# Notebook: an antibody Fv against a Paenibacillus nuclease-related domain protein

The target was a nuclease-related domain-containing protein from Paenibacillus; the chain used may be a single domain of it. The binder was an antibody Fv, one heavy-chain and one light-chain variable domain. Residues are numbered sequentially along each chain as shown.

Target sequence: MDKNGKRLLELGSSYIVLHSQRVTAGGSSQVIEHLAIGPNGVFHIRTEGCAGIIRLATEGIQRGEEKGYEDVTGPLYRNEYVVKQKLRSKRLEADVVGLLCFVHPDCRLEGRMPVFTAVRADQLTEVIQSYKPKKLLSVAEVKEIASLMEAGSGRNTG

Starting design: VH: QVQLLESGGKLVKPGGSLRLSCAASGFTFSSYDMIWIRQAPGKGLEWISYIDRSGDFKIYADSLMGRFTISRDNAKNSLYLQMNSLRTEDTAVYYCARGDPIKGLPDPFYYILAHWGQGTLVTVSS VL: DIVMTQSPLSLPVTPGEPASISCRSSQSLQLSDGTNLLEWYLQKPGQSPQLLIYLASKRASGVPDRFSGSGSGTDFTLKISRVEAEDAGVYYCMQSRYPPRTFGGGTKVEIK

The predicted pose of the binder on its target:
Amino acid sequence: MDKNGKRLLELGSSYIVLHSQRVTAGGSSQVIEHLAIGPNGVFHIRTEGCAGIIRLATEGIQRGEEKGYEDVTGPLYRNEYVVKQKLRSKRLEADVVGLLCFVHPDCRLEGRMPVFTAVRADQLTEVIQSYKPKKLLSVAEVKEIASLMEAGSGRNTG
Amino acid sequence: QVQLLESGGKLVKPGGSLRLSCAASGFTFSSYDMIWIRQAPGKGLEWISYIDRSGDFKIYADSLMGRFTISRDNAKNSLYLQMNSLRTEDTAVYYCARGDPIKGLPDPFYYILAHWGQGTLVTVSS
Amino acid sequence: DIVMTQSPLSLPVTPGEPASISCRSSQSLQLSDGTNLLEWYLQKPGQSPQLLIYLASKRASGVPDRFSGSGSGTDFTLKISRVEAEDAGVYYCMQSRYPPRTFGGGTKVEIK
């Protein structure tokens, strides 16, 4: 379990945290590194290990003095799509929030990405817990969504 | 000399099934995402489905999810659309298009449709 | 889904005169760096659509310079400086910022 997985345990008992989950919906499949499901939504988190000054833009991230931007957002878009389609298949409503989490202690983030939120690892749980949702989820809904996202669907072989 | 050629459009009855094909040539098919767009007679354009270059990630318009399946065979340079439970409102010309990346923008949602096929007509009628 | 509204629905134009087509989106198409994810397509009678403009203002390869796109955020315009007979057809805007991608309802340009 990586650093983000261990930090997500700090969210407390109102959150269900899943790791390395294969989520399949609409004929597509995506392995999602981390999911946190709680009363304020469904959070999907991708880890980045970069150090130094990280410039965030539409094009992706730029490290220090490197030329050009690296596209790191494709997996986040795919995560978001499969999660939303899975919720829709069961007529469940929930906020779905994508996070790009930088785990290197020496990272400094500058700028913004247009769709997803970049955070440092030491702020991850605070950003999740402080998110203000459009719809609060009951304990039963959190459990239902977490069960829906788990790999193997619930069949004995899978 | 990018070429896309749809085929398989024909008259089918409501509730029927049909598979459309799009044959690609003049480019490395496996390096490009592909899209289906349709146009009902006398109506505007409707984006309906997307498949990434590997074939592992697919997106469908909300109204069509569950009835249509996009697929590709990169060894055969072919894109497919399997249409089931057809309805009269599915009557349209169906176009395939190549998704060209925009330099400096991430996939899968940032592409342009610079190359379209000629279209194939699907008619769903009793 | 993002609603794209075009006006006018029909635009009769005398050859040699300018034409202007408006497109409005229900949400901003502008990214944080100012990039606008809006495209214009032309469908000539009996033909497949062809890309004219992308990123709101960039002409696609082979598109004459009489075509220009402008606008930002929610309001966009396609202009033809002097309309020619071959410009007849239906013009569509399309947003590419939010899935699913959505087209405007079209503007039919007719040469009088």
């Amino acid at each position: 379990m990586d650093k983000n997985g261990k930090r997500l345990l700090e969210l407390g008992s109102s959150y269900i945290v899943l790791h390395s989950q294969r989520v399949t919906a609409g004929g597509s499949s995506q392995v999602i590194e981390h999911l946190a499901i709680g009363p304020n939504g469904v959070f999907h988190i991708r880890t980045e290990g970069c150090a130094g000054i990280i410039r965030l833009a539409t094009e992706g991230i730029q490290r220090g003095e490197e030329k050009g931007y690296e596209d790191v957002t494709g997996p986040l878009y795919r995560n978001e799509y499969v999660v939303k389609q899975k919720l829709r298949s069961k007529r469940l409503e929930a906020d779905v929030v994508g996070l790009l989490c930088f785990v290197h202690p020496d990272c400094r983030l500058e700028g913004r990405m247009p769709v997803f939120t970049a955070v440092r690892a030491d702020q991850l749980t605070e950003v999740i817990q402080s998110y203000k949702p459009k719809k609060l989820l009951s304990v039963a809904e959190v459990k239902e969504i977490a069960s829906l996202m788990e790999a193997g669907s619930g069949r004995n072989t899978g | 000399q990018v070429q896309l050629l749809e085929s398989g459009g024909k008259l089918v009855k409501p509730g029927g099934s049909l598979r459309l094909s799009c044959a690609a040539s003049g480019f490395t098919f496996s390096s490009y995402d592909m899209i289906w767009i349709r146009q009902a007679p006398g109506k505007g354009l409707e984006w309906i489905s997307y498949i990434d270059r590997s074939g592992d990630f697919k997106i469908y318009a909300d109204s069509l999810m569950g009835r249509f399946t996009i697929s590709r065979d990169n060894a055969k340079n072919s894109l497919y659309l399997q249409m089931n439970s057809l309805r009269t409102e599915d009557t349209a010309v169906y176009y395939c298009a190549r998704g060209d990346p925009i330099k400096g923008l991430p996939d899968p949602f940032y592409y342009i449709l610079a190359h379209w096929g000629q279209g194939t007509l699907v008619t769903v009628s009793s | 889904d993002i609603v794209m509204t075009q006006s006018p629905l029909s635009l009769p134009v005398t050859p040699g005169e300018p034409a202007s087509i408006s497109c409005r989106s229900s949400q901003s198409l502008q990214l944080s760096d100012g990039t606008n994810l809006l495209e214009w397509y032309l469908q000539k009678p009996g033909q497949s659509p062809q890309l004219l403009i992308y990123l709101a203002s960039k002409r696609a390869s082979g598109v004459p310079d009489r075509f220009s796109g402008s606008g930002s955020g929610t309001d966009f315009t396609l202009k033809i400086s002097r309309v020619e007979a071959e410009d007849a057809g239906v013009y569509y805007c399309m947003q590419s910022r939010y899935p699913p991608r959505t087209f405007g309802g079209g503007t039919k340009v007719e040469i009088k």

The modelled site centered on a target helix carrying Tyr77, Arg78, Tyr81 and Arg88. Beside it lay strand residues Ser28 and Gln30, and loops containing Gly26, Thr58, Glu59, Asp71 and Pro114. The surface therefore offered aromatic rings, positive charge and a few acidic and polar spots.

Substitutions were tried on the current lead, meaning the best design so far, which at first was the starting design. Every structure, gain, loss or null result below is a computed estimate, not a measurement.

## Heavy-chain CDR-H2, with light-chain CDR-L1

The first variant carried heavy-chain D56V. Assessed for binding to the target, it was predicted to bind less strongly than the current lead, which was kept. Heavy-chain Asp56 had only grazed target Ser28 and Ser29. Val56 could not be placed reliably, so its contacts are unknown. One possible reason is the loss of a charged, polar side chain beside two polar serines.

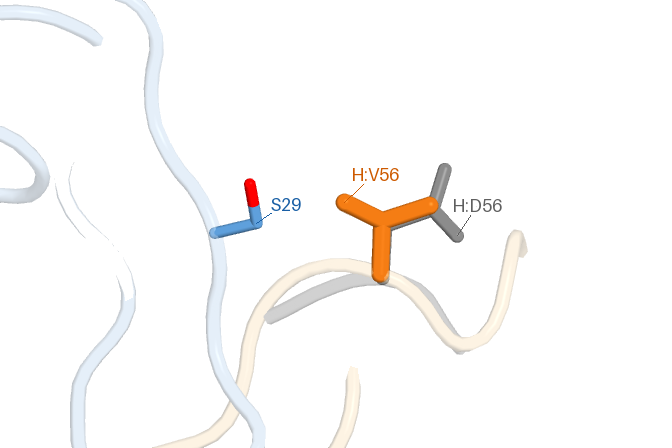
Close-up of heavy-chain D56V near target Ser29, with the old side chain in gray, the new one in orange and the target's residues in blue. Each close-up shows one of several predicted models, with close polar atoms joined by dashes; the description keeps to bonds found in a majority of the models.

The next variant paired heavy-chain F57Y with light-chain D33N. With both made, binding to the target was predicted to be badly compromised; the current lead stayed. Heavy-chain Phe57 had packed against target Ser28, Arg78, Tyr81 and Val82, while light-chain Asp33 sat near target Glu59, a pairing of like charges. Neither new residue had a dependable modelled position. Tyrosine adds a polar hydroxyl to the ring, which may have suited this packed spot poorly, but the two substitutions cannot be separated.

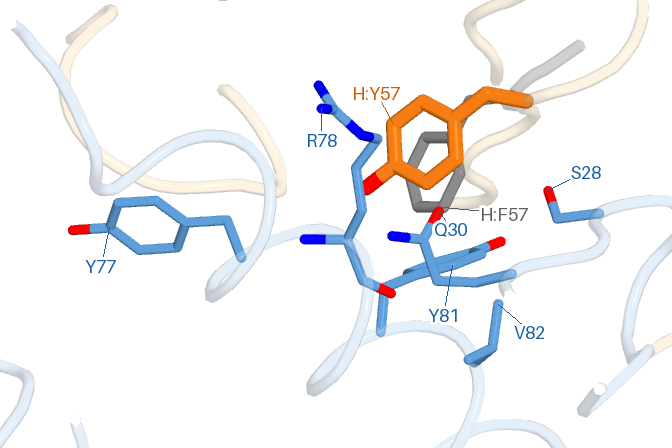
Close-up of heavy-chain F57Y, with target Ser28, Gln30, Tyr77, Arg78, Tyr81 and Val82 drawn.

Heavy-chain K58T and light-chain D33V were then made together. Given this pair, the variant was expected to fall short of the current lead in binding the target, and it was set aside. Heavy-chain Lys58 had made a hydrogen bond to target Ser28 through its backbone, not its side chain. The model of the variant was too uncertain to show whether that bond survived. Valine removed the like charge near Glu59, yet no net benefit was predicted. The contacts do not reveal which substitution did the harm.

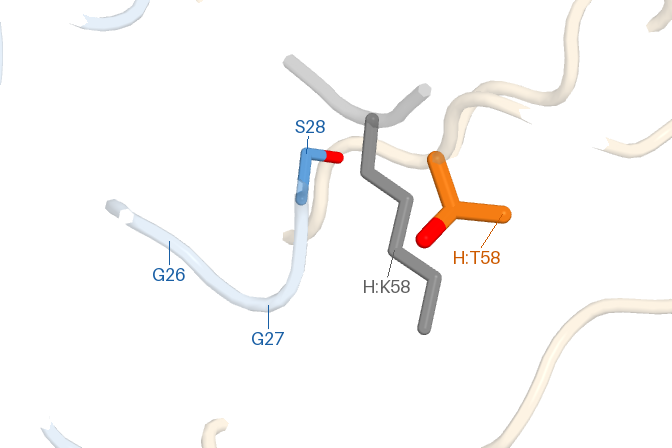
Close-up of heavy-chain K58T, with target Gly26, Gly27 and Ser28 drawn.

Another variant combined heavy-chain D56N with heavy-chain I59L. Together, D56N and I59L were predicted to impair binding severely, and the current lead was unchanged. Heavy-chain Asp56 lay at the edge of target Ser28 and Ser29; heavy-chain Ile59 packed on target Tyr81. No trustworthy contacts were modelled for Asn56 or Leu59. Leucine is as greasy as isoleucine but branches differently, so shape may have mattered against Tyr81, though Asn56 could equally have contributed.

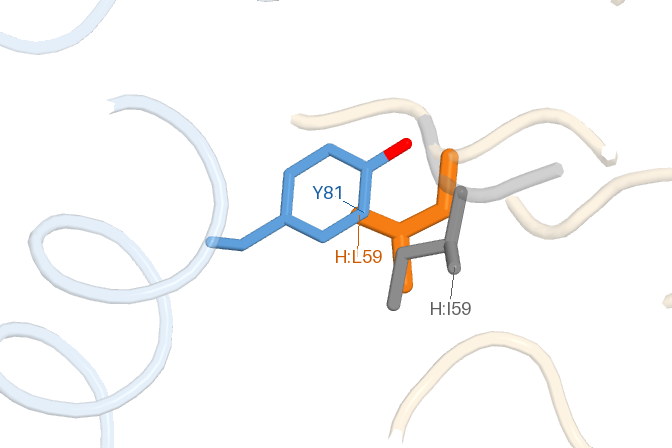
Close-up of heavy-chain I59L, with target Tyr81 drawn.

Heavy-chain F57D was tested alongside heavy-chain P106L in CDR-H3. This variant was predicted to bind the target far less strongly than the current lead, which remained in place. Phe57 had covered target Ser28, Arg78, Tyr81 and Val82, and heavy-chain Pro106 had packed on target Asp71. The replacements had no reliable placement. Aspartate could in principle attract Arg78, but it is small and charged and cannot replace the nonpolar packing of a phenyl ring, a likely part of the loss. The share due to Leu106 is unknown.

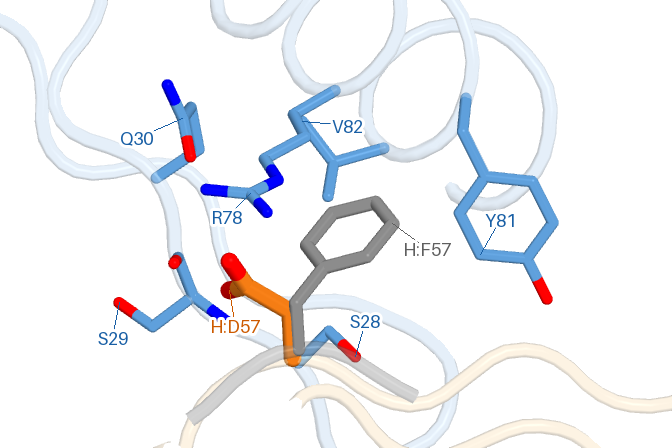
Close-up of heavy-chain F57D laid onto the earlier design's pose, with target Ser28, Ser29, Gln30, Arg78, Tyr81 and Val82 drawn.

Heavy-chain F57I was tried alone. With F57I made, binding to the target was predicted to be strongly compromised, so the current lead was retained. The residue lost was the same Phe57, packed on target Ser28, Arg78, Tyr81 and Val82. Ile57 could not be positioned with confidence. Isoleucine is nonpolar but smaller and has no ring, which suggests that greasiness alone was not enough here.

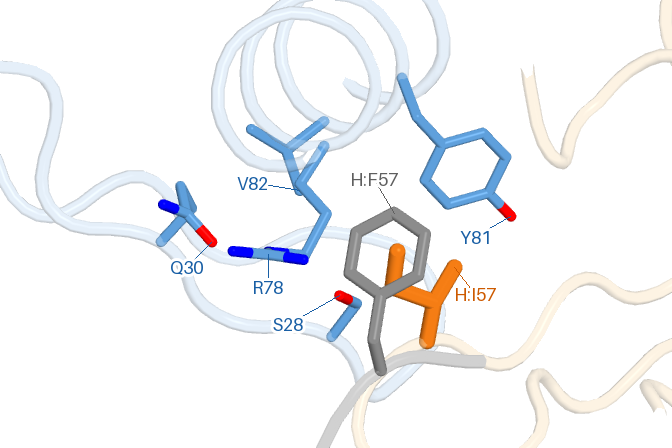
Close-up of heavy-chain F57I, with target Ser28, Gln30, Arg78, Tyr81 and Val82 drawn.

## Light-chain CDR-L3

The next variant carried light-chain R97T. Given R97T, it was expected to surpass the current lead in binding the target, and it became the new lead. Light-chain Arg97 had made only marginal contact with target Pro114, and Thr97 held no lasting contact at all. Elsewhere, two hydrogen bonds disappeared from the model: one from the backbone of heavy-chain Tyr60 to target Tyr81, the other between heavy-chain Tyr110 and target Tyr77. The listed contacts therefore do not explain the predicted gain.

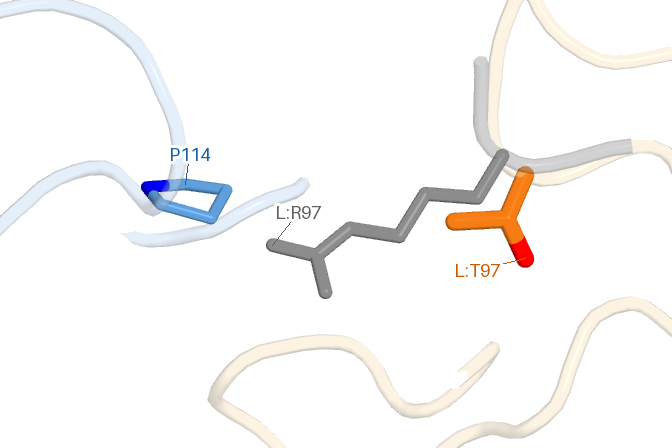
Close-up of light-chain R97T, with target Pro114 drawn.

## CDR-H2 again, with CDR-L1

On the new lead, heavy-chain F57R was tried by itself. F57R was predicted to impair binding severely, and the lead carrying Thr97 was kept. Phe57 still packed on target Ser28, Arg78, Tyr81 and Val82. Arg57 had no settled position in the model. A likely reason is that arginine gave up nonpolar packing and brought a positive charge close to target Arg78.

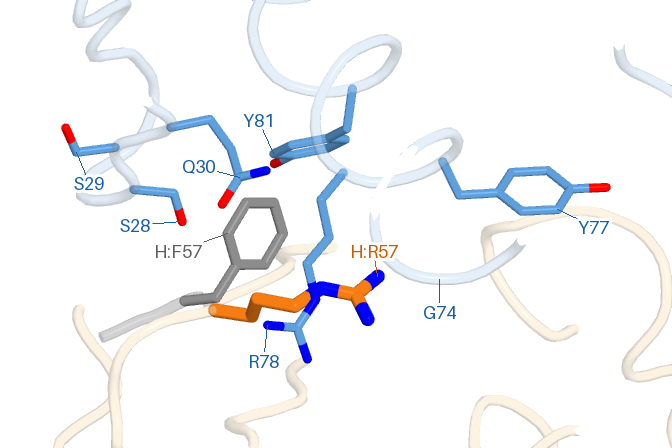
Close-up of heavy-chain F57R laid onto the earlier design's pose, with target Ser28, Ser29, Gln30, Gly74, Tyr77, Arg78 and Tyr81 drawn.

Heavy-chain F57L came together with light-chain L31G. Assessed for binding to the target, the variant was predicted to bind far less strongly than the current lead, which stood. Phe57 made its usual contacts with target Ser28, Arg78, Tyr81 and Val82, and light-chain Leu31 packed on target Thr58. Both replacements were left without a clear pose. Leucine lacks the aromatic ring and glycine has no side chain to pack, so either change could have cost binding.

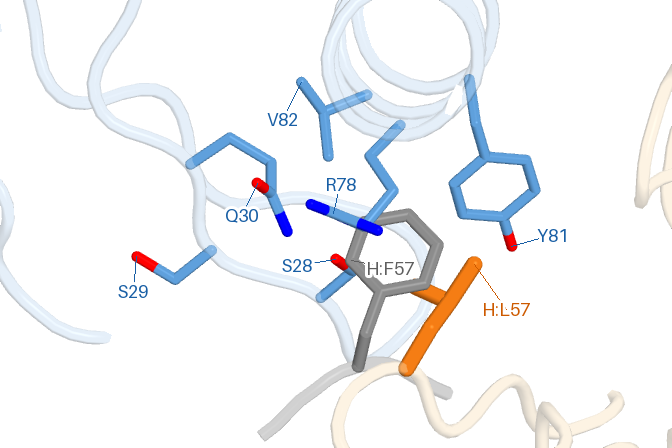
Close-up of heavy-chain F57L, with target Ser28, Ser29, Gln30, Arg78, Tyr81 and Val82 drawn.

## Heavy-chain CDR-H3

Heavy-chain P106H was a single substitution. With it made, binding to the target was predicted to be compromised, and the current lead was kept. Heavy-chain Pro106 had packed on target Glu59 and Asp71; His106 packed on target Thr58 instead, and the whole pose shifted. Heavy-chain Asp107 and Phe109 gained packing on the target helix, but the salt bridge between heavy-chain Asp62 and target Arg88 was lost. Losing that charge pairing may have outweighed the new contacts.

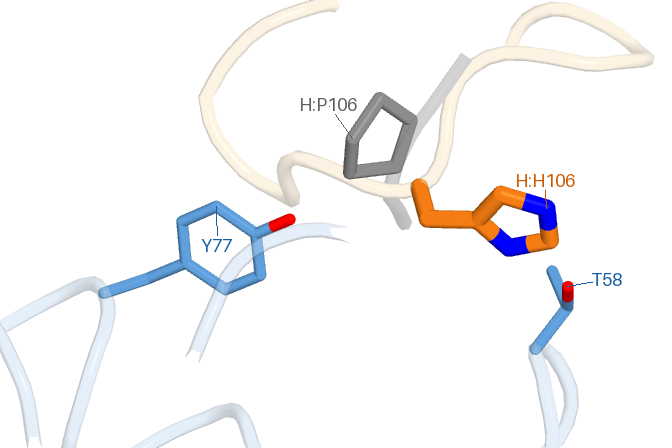
Close-up of heavy-chain P106H, the old binder laid onto the new pose, with target Thr58 and Tyr77 drawn.

Heavy-chain P106E was joined by light-chain L31H. Given both, the variant was expected to fall far short of the current lead in binding the target, and it was not carried forward. Pro106 had sat against target Glu59 and Asp71, and light-chain Leu31 against target Thr58. Neither new side chain was placed convincingly. Glutamate would bring negative charge toward two acidic target residues, a plausible source of repulsion, although His31 may also have contributed.

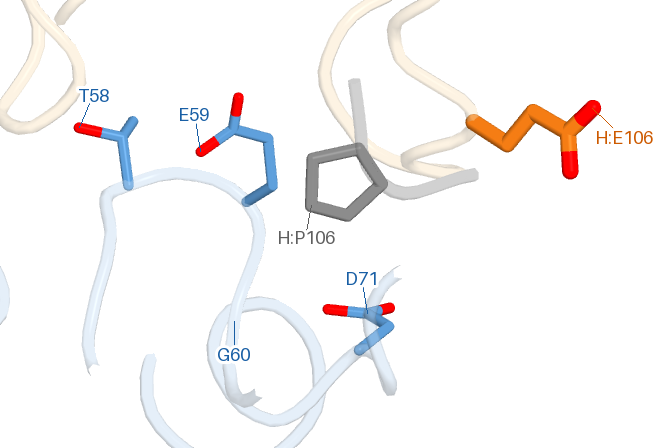
Close-up of heavy-chain P106E laid onto the earlier design's pose, with target Thr58, Glu59, Gly60 and Asp71 drawn.

Heavy-chain P108S and heavy-chain Y110F were made together. The pair was predicted to strengthen binding to the target, and this variant became the current lead. Pro108 had only brushed target Asp71 and Arg78, whereas Ser108 formed hydrogen bonds to Asp71 through both its backbone and its side chain. Tyr110 had been loosely placed near target Thr58, Thr73 and Tyr77; Phe110 packed on Tyr77. A polar residue facing Asp71 and a plain aromatic ring facing Tyr77 both fit the local chemistry, but their separate contributions were not tested.

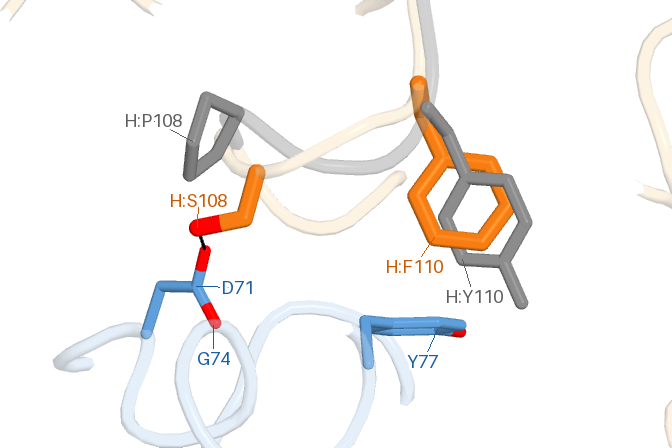
Close-up of heavy-chain P108S and Y110F, the old binder laid onto the new pose, with target Asp71, Gly74 and Tyr77 drawn.

Heavy-chain L105I and heavy-chain D107E followed as a pair. The variant was predicted to bind the target less strongly than the current lead, which stayed. Leu105 had been peripheral to target Thr58 and Glu59, while Asp107 had made a backbone hydrogen bond to target Asp71. Neither replacement kept a lasting contact. Glutamate preserves the charge but is longer, so its size may explain the loss, with Ile105 an equally open possibility.

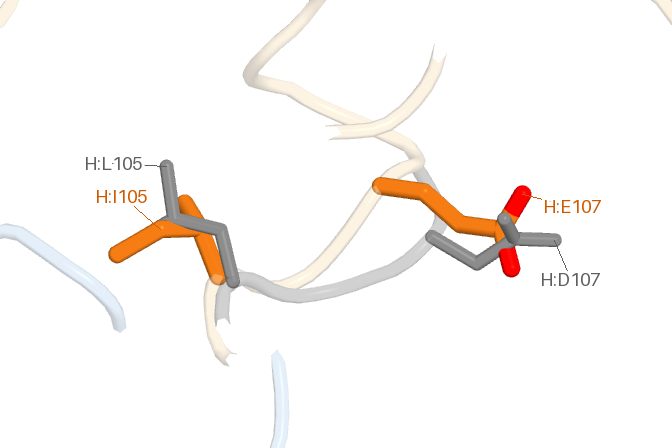
Close-up of heavy-chain D107E and L105I, the old binder laid onto the new pose, with no target residue close enough to be drawn.

## Light-chain position 97 revisited

Light-chain T97R restored the original residue in the new CDR-H3 background. With T97R made, binding to the target was predicted to be stronger than the current lead's, and the variant was adopted as the lead. Neither Thr97 nor Arg97 held a steady contact with the target, so the interface gives no direct reason. The opposite substitution had also been predicted to help earlier, before the CDR-H3 changes. The preference may depend on the surrounding sequence, or be less certain than either result suggests.

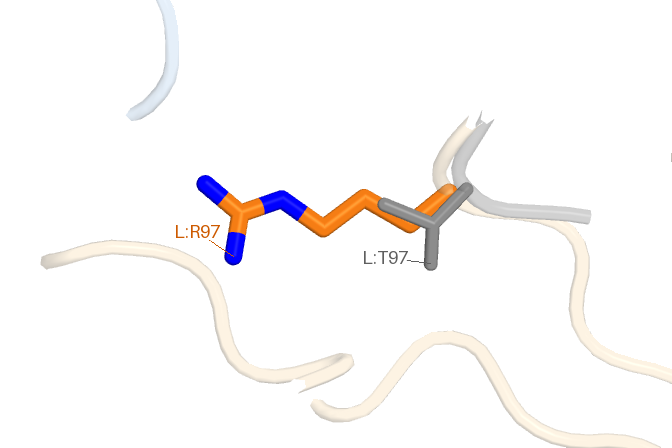
Close-up of light-chain T97R, with no target residue close enough to be drawn.

## The whole interface and what it favors

The T97R variant was the overall best, predicted to bind far more strongly than the starting design. It differed from that design only by heavy-chain P108S and Y110F. Its modelled interface carried moderate confidence.

Final design: VH: QVQLLESGGKLVKPGGSLRLSCAASGFTFSSYDMIWIRQAPGKGLEWISYIDRSGDFKIYADSLMGRFTISRDNAKNSLYLQMNSLRTEDTAVYYCARGDPIKGLPDSFFYILAHWGQGTLVTVSS VL: DIVMTQSPLSLPVTPGEPASISCRSSQSLQLSDGTNLLEWYLQKPGQSPQLLIYLASKRASGVPDRFSGSGSGTDFTLKISRVEAEDAGVYYCMQSRYPPRTFGGGTKVEIK

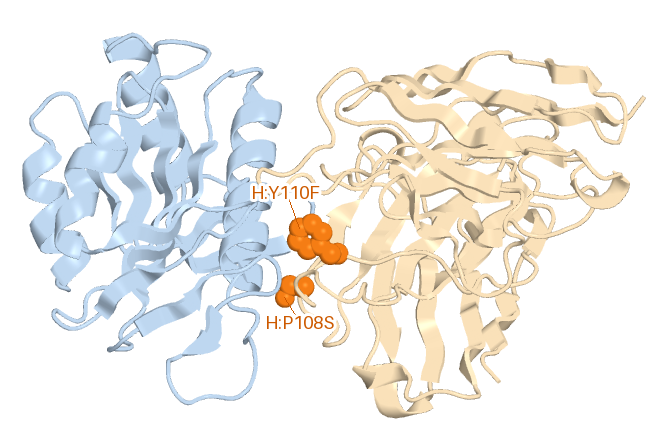
The whole final complex, with the target in pale blue, the binder in pale orange and the side chains that differ from the start as orange spheres.

The predictions favor a binder that sets an aromatic, nonpolar side chain against the target's helix. Heavy-chain position 57 gave the clearest lesson: phenylalanine was preferred, and isoleucine and arginine each did far worse alone. Tyrosine, aspartate and leucine also fared far worse, though always with a second substitution. Nearby, Ile59 packed on target Tyr81 and is worth keeping, with some doubt because leucine was tested only in a pair. Asp56 is also better kept than changed to valine.

In CDR-H3, the predictions favor proline at 106, a small polar serine at 108 near target Asp71, and phenylalanine at 110 against target Tyr77. The last two were tested only together. Histidine at 106 was unfavorable alone, and acidic side chains facing Glu59 and Asp71 look risky. Asp107 is best left alone, though its replacement was never isolated.

At the edges, heavy-chain Asp62 and light-chain Asp1 suited target Arg88 by opposite charge. In light-chain CDR-L1, Leu31 packed on target Pro114 and Val115, while Ser32 and Asp33 made hydrogen bonds to the backbone of Pro114 and to Thr58. Replacing Leu31 or Asp33 never helped in the pairs tried. Light-chain position 97 supports no firm rule.